Nanobody Design Against a Mycolicibacterium CAP Domain-Containing Protein

The target is a CAP domain-containing protein from Mycolicibacterium: MFVVPAAADAAPEVAQAVSAAREGASCGPLKYNPAVEHAADIVNRSTFTFLSHTSENVPIDEPHPVAVTRDLGIDADKVMSLQGAGQDEGKAIKGLLIQGRDAIPDCSYTDFGVSHLYESASGYHLVVAVLVGK

The starting nanobody, numbered sequentially along its chain: QVQLQESGGGLVQAGGSLRLSCAASGYTSSINVMGWYRQAPGKEREFVAAIRNNGSTFYADSVKGRFTISRDNAKNTVYLQMNSLKPEDTAVYYCAALSLLRFPTFYWGQGTQVTVSS

Computed backbone of the complex, before any changes:
Amino acid sequence: MFVVPAAADAAPEVAQAVSAAREGASCGPLKYNPAVEHAADIVNRSTFTFLSHTSENVPIDEPHPVAVTRDLGIDADKVMSLQGAGQDEGKAIKGLLIQGRDAIPDCSYTDFGVSHLYESASGYHLVVAVLVGK
Amino acid sequence: QVQLQESGGGLVQAGGSLRLSCAASGYTSSINVMGWYRQAPGKEREFVAAIRNNGSTFYADSVKGRFTISRDNAKNTVYLQMNSLKPEDTAVYYCAALSLLRFPTFYWGQGTQVTVSS
């Protein structure tokens, strides 16, 4: 009997990039957290919907990451949402890492989750990392 | 790095027409979608219409068939032609844009008042 591999992470390159950027910190790695991944996906889908206009409920502003995590029952005192966009995944990730250059190594964050969406009409990759801590 | 300037609001009788303009300046090549939202007194801001850089258009159900969004790429200007206006169309109309350069950025204009009298 052989073990069937788990489904690939939705955004393995984004998660790897965030983890690598965390290596410079003295406090150890960020823990990948599926609940925080769900928060990242909500944030990313909101931007996607604004870009694509594929829903009647087009958002009127950027999602509030504190409100999203609270609604999901995530117990966090600190929440950071990092976003990137580009016409390939690498460029989107670079944007996210530039935005997060101070937050990712900040030891007050302990857990993270990521999201990647491709918007085919524009050719844009949208990536999000949500970081949480107490 | 993007500024949005609305114009064309005013007072009009029910059944009349107005044309709103939104001129974009700055890094306009990074804008992927522009549109219009509105907010009536005591109500939440709501979507009206949007146009993507590929020309695709989208409308709220309440304005379909009456409002038309269009764009003049040479002027970086988006227009909202509002026909068959009703008193319930009375609101401040805001231009909005989503720019995708390195990360998503939302831009908003200052708003222009539209008042439709009975």

All structures and outcomes here are model predictions, and experiments might show something different.

1. What does L100M do in the binder's CDR3, where leucine rests against target L51, A85, Y124 and L126? The modelled interaction gets weaker, so the starting design remains the running best. Methionine keeps a backbone hydrogen bond to Y124 and most of the packing but loses L51, which suggests that leucine's branched tip fits this hydrophobic patch better.

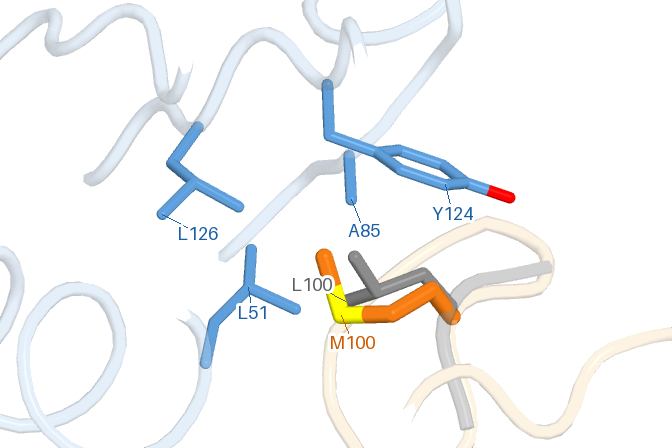
L100M beside target L51, A85, Y124 and L126, with the old side chain gray, the new one orange and target residues blue. In every panel, a dashed line is a polar contact in that particular model; only those that persist from model to model count as bonds in the text.

2. What if L100F goes into that patch, together with N32W in CDR1, where asparagine only grazes target L51, S122 and Y124? The predicted loss is large, and the design finds no reliable binding position. The bulky rings may crowd this surface, though neither substitution can be blamed individually.

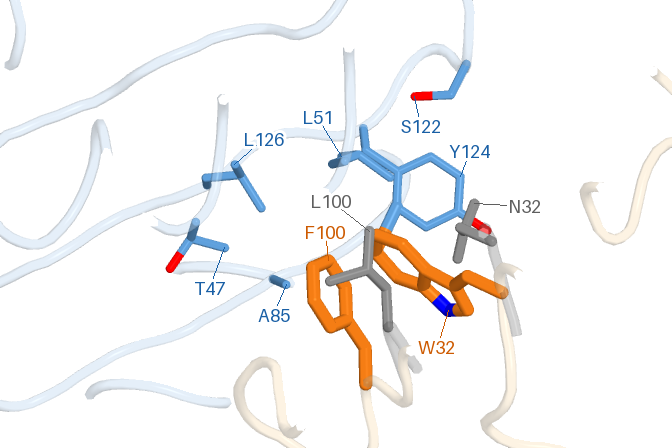
L100F and N32W with target T47, L51, A85, S122, Y124 and L126.

3. How does V33A fare in CDR1, where valine touches target F50, L51 and H53? It underperforms badly in silico. Alanine reaches only F50, and although binder R52 and L98 pick up contacts, binder W108 leaves target I60. Valine's methyl groups probably fill space that alanine cannot.

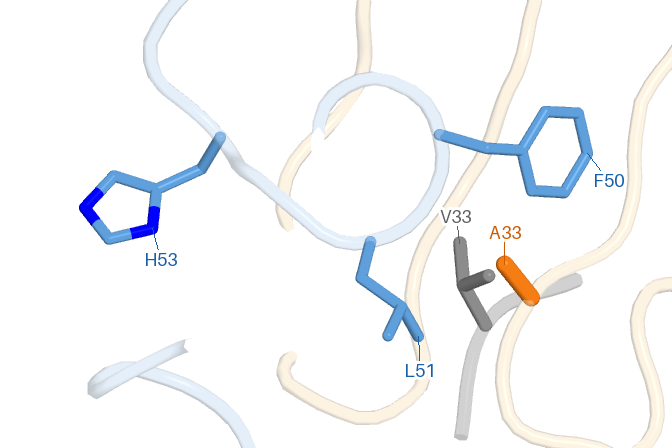
V33A with target F50, L51 and H53.

4. And V33S, which offers a hydroxyl to the same three target residues? This substitution is predicted to diminish binding sharply. Serine makes no lasting contact, and a new one between binder P104 and target G84 does not compensate. The position seems to need nonpolar bulk.

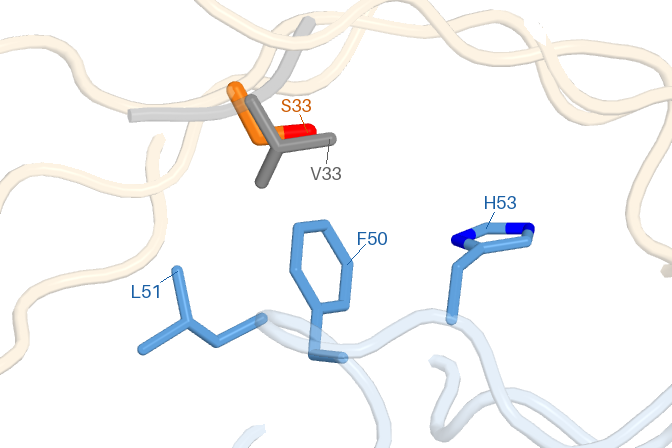
V33S with target F50, L51 and H53.

5. What follows from F103W in CDR3, where phenylalanine just brushes target Q83, G84, A85 and Q99? The result is a predicted gain, and this design becomes the running best. Tryptophan lies against Q83 and G84 on a strand, and G95, I98 and Q99 on a helix. Its larger ring probably spans the two, with the glycines leaving room for a flat side chain.

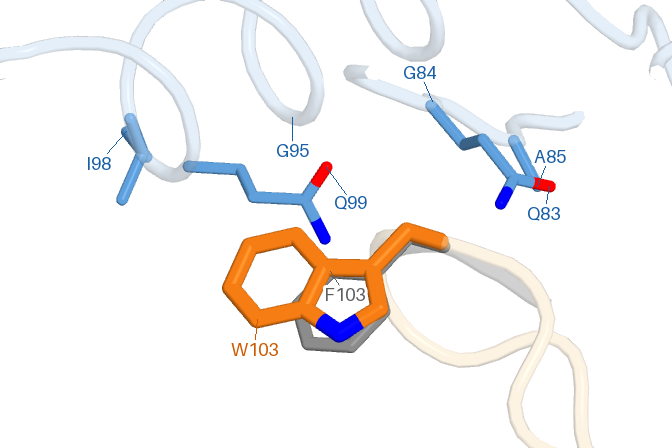
F103W with target Q83, G84, A85, G95, I98 and Q99.

6. With W103 in place, what comes of pairing F58N in CDR2 with L100V? The phenylalanine leans on target H53, and the leucine on target L51, A85 and Y124. The modelled interaction gets much weaker. Asparagine stays against H53 and hydrogen bonds to its backbone, but valine retains only Y124, and binder Y37 shifts from target I60 to V58. Valine's shorter reach is a plausible cause, though the missing ring at 58 could also contribute.

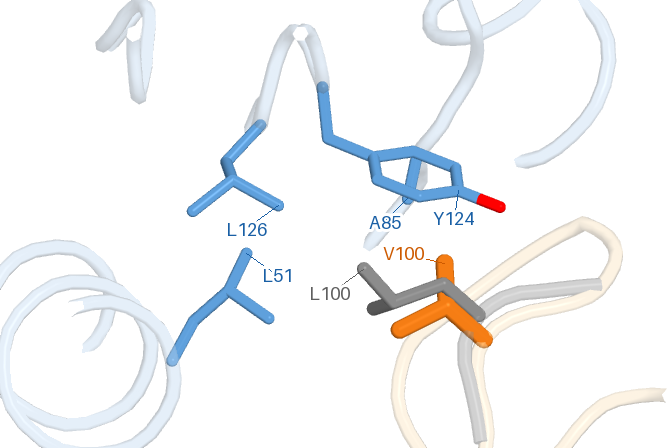
L100V with target L51, A85, Y124 and L126.

7. How does the binder respond to R52M in CDR2, where arginine forms a salt bridge with target E119 and a hydrogen bond to the target's L51 backbone? There is a large predicted loss, with no dependable placement on the target. Methionine is long but can supply neither interaction, so arginine's polar tip probably helps anchor the binder.

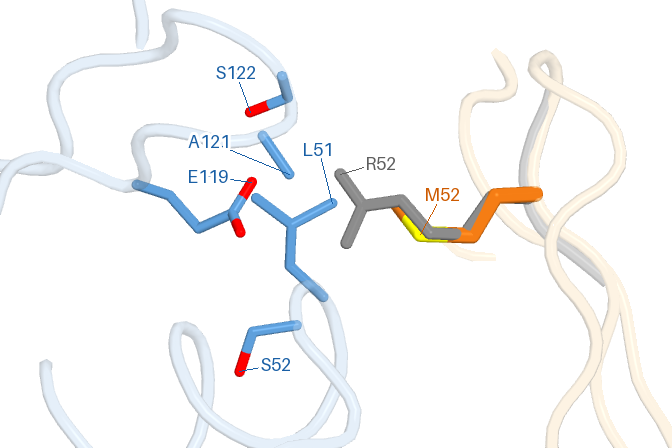
R52M, laid onto the earlier design's pose, with target L51, S52, E119, A121 and S122.

8. What about R52Q at that same site, combined with F106W in CDR3, where phenylalanine meets target T47, F50 and E62? The pair underperforms the running best in silico. Glutamine preserves the L51 hydrogen bond but not the salt bridge, tryptophan touches what phenylalanine did, and binder F47 loses target V58. The missing charge is a likely cause, although the tryptophan's effect cannot be separated from it.

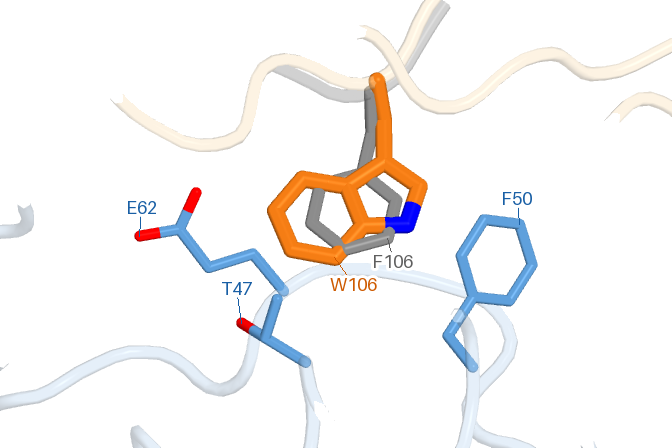
F106W with target T47, F50 and E62.

9. Where does W103Q lead, given that tryptophan covers target Q83, G84, G95, I98 and Q99? It is predicted to diminish binding severely, and no convincing complex emerges. Glutamine could in principle hydrogen bond with the target's glutamines, but this site appears to reward a broad aromatic face.

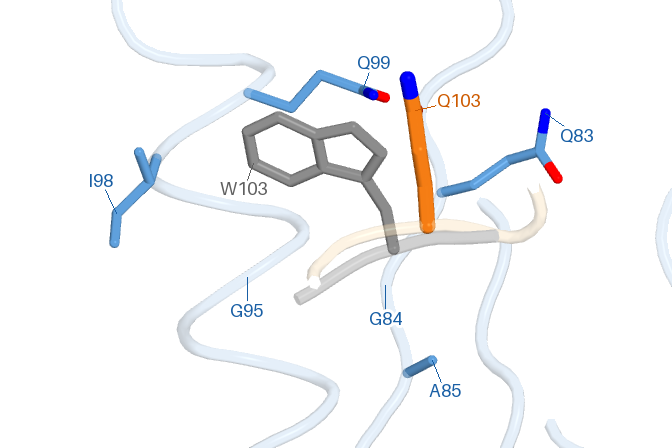
W103Q, laid onto the earlier design's pose, with target Q83, G84, A85, G95, I98 and Q99.

10. What happens when V33D and R52Y arrive together? Valine currently touches target F50 and L51, while arginine holds target E119 and the L51 backbone. The predicted loss is large. Aspartate trades its packing for a hydrogen bond to target H53. Tyrosine keeps the L51 bond and lies against target H53, A121 and S122, but the salt bridge is gone, as is binder Y37's contact with target I60. Both positions have suffered from single substitutions, so either could be responsible.

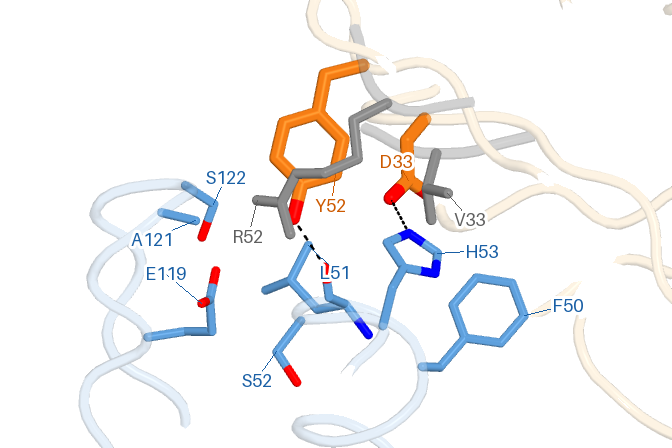
R52Y and V33D with target F50, L51, S52, H53, E119, A121 and S122.

11. How do N32H and F58Y perform, when asparagine skims target L51, S122 and Y124 and phenylalanine sits on target H53? Together they outperform the running best in silico, and both are carried forward. Histidine settles against Y124, while tyrosine keeps the H53 contact. The added ring packing at 32 may explain the gain, but neither substitution is tested alone.

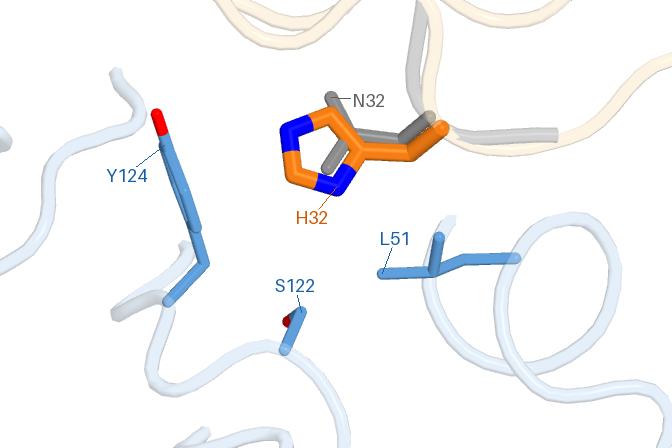
N32H with target L51, S122 and Y124.

12. What is the effect of A50D in CDR2, where alanine lies against target H53? The modelled interaction gets far weaker, even though aspartate hydrogen bonds to H53. Burying a charged group in a tight space probably costs more than that bond returns.

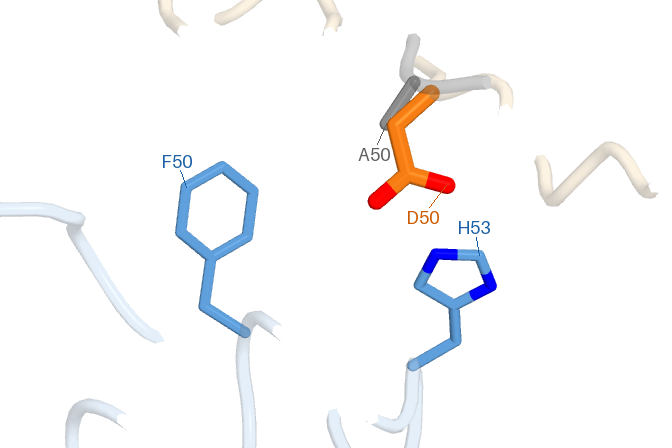
A50D with target F50 and H53.

13. What does F106R make of the spot where phenylalanine touches target T47, F50 and E62? It is predicted to boost binding and joins the running best. Arginine still packs against F50 and E62, and it hydrogen bonds to the target's S46 side chain and the backbones of S46, P59 and I60. This network between helix and loop apparently outweighs the loss of binder V33's contact with F50 and binder Y37's bond to P59.

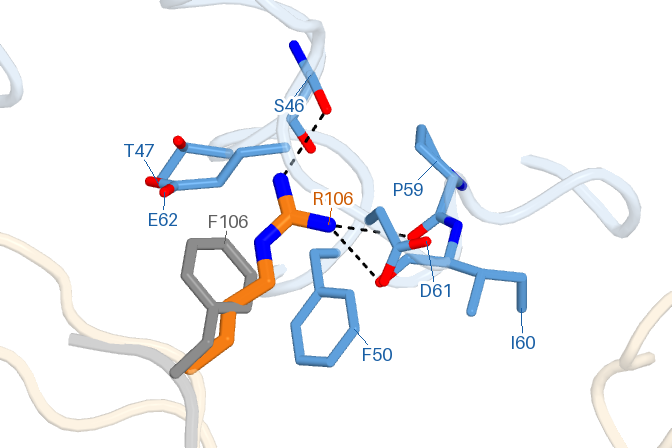
F106R with target S46, T47, F50, P59, I60, D61 and E62.

14. What does R106G do, with arginine now engaging target S46, F50, P59, I60 and E62? It brings a steep predicted loss. Glycine scarcely reaches E62, and binder Y37 moves from target I60 to V58. Losing both packing and hydrogen bonds is the likely reason, perhaps compounded by a more flexible CDR3.

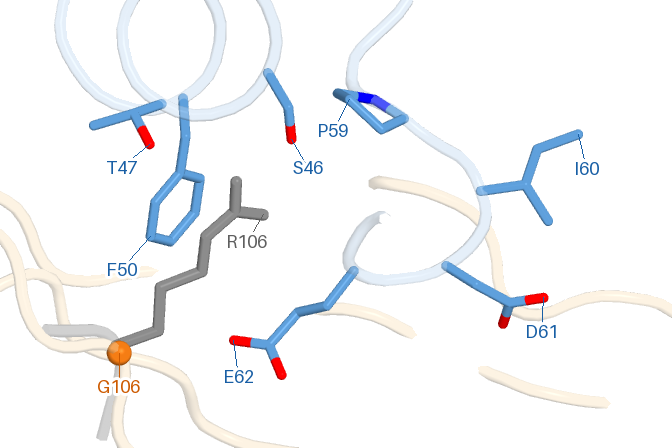
R106G with target S46, T47, F50, P59, I60, D61 and E62.

15. How does Y58T compare, where tyrosine rests on target H53? The design underperforms in silico and is set aside. Threonine still touches H53 and adds a hydrogen bond to its backbone. Binder V33 and F47 gain contacts too, but binder R52 lets go of target L51 and bonds to the target's S52 backbone instead. An aromatic ring at 58 may help keep this part of the interface aligned.

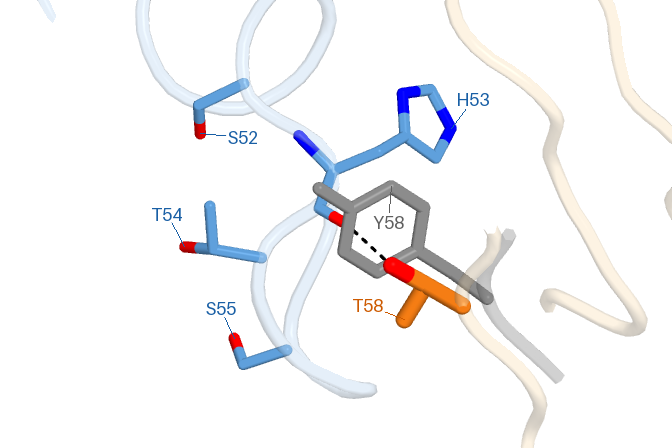
Y58T with target S52, H53, T54 and S55.

The best design overall is design 13, which carries N32H, F58Y, F103W and F106R. It far outperforms the starting nanobody in silico, and its interface is predicted with confidence.

Its sequence is: QVQLQESGGGLVQAGGSLRLSCAASGYTSSIHVMGWYRQAPGKEREFVAAIRNNGSTYYADSVKGRFTISRDNAKNTVYLQMNSLKPEDTAVYYCAALSLLRWPTRYWGQGTQVTVSS

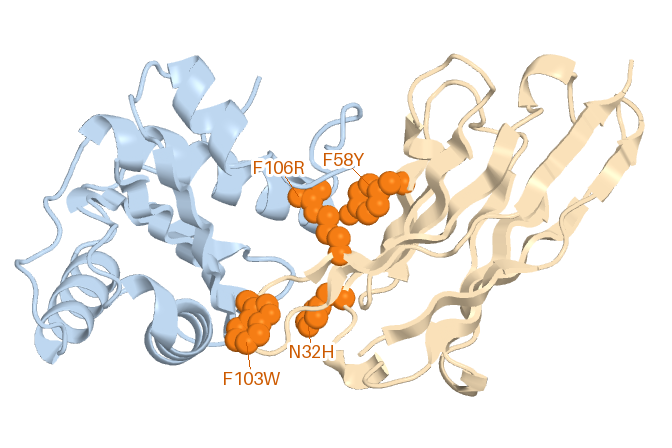
The whole final complex, with the target pale blue, the binder pale orange and the side chains that differ from the start as orange spheres.

What, then, does this target want from a binder? The predictions favor close nonpolar packing around target F50 and L51, supplied by binder V33, L98 and L100, and a broad tryptophan ring at binder position 103 between the target's Q83 strand and I98 helix. They also favor two arginines: binder R52, paired with target E119 and the L51 backbone, and binder R106, bonded to target S46, P59 and I60.

Beside target H53, the favored binder residues are a small alanine at 50 and an aromatic ring at 58. Histidine at 32 packs against target Y124, though its benefit is seen only together with Y58. Binder framework residues Y37, R45 and W108 cover target I60, but none is varied here.

The predictions argue against small or polar residues at binder position 33, removing the charge at 52, departing from leucine at 100, and giving up the large side chains at 103 and 106. A new hydrogen bond is not enough by itself: every design that gains one to target H53 through a substitution at 33, 50 or 58 is predicted to bind more weakly.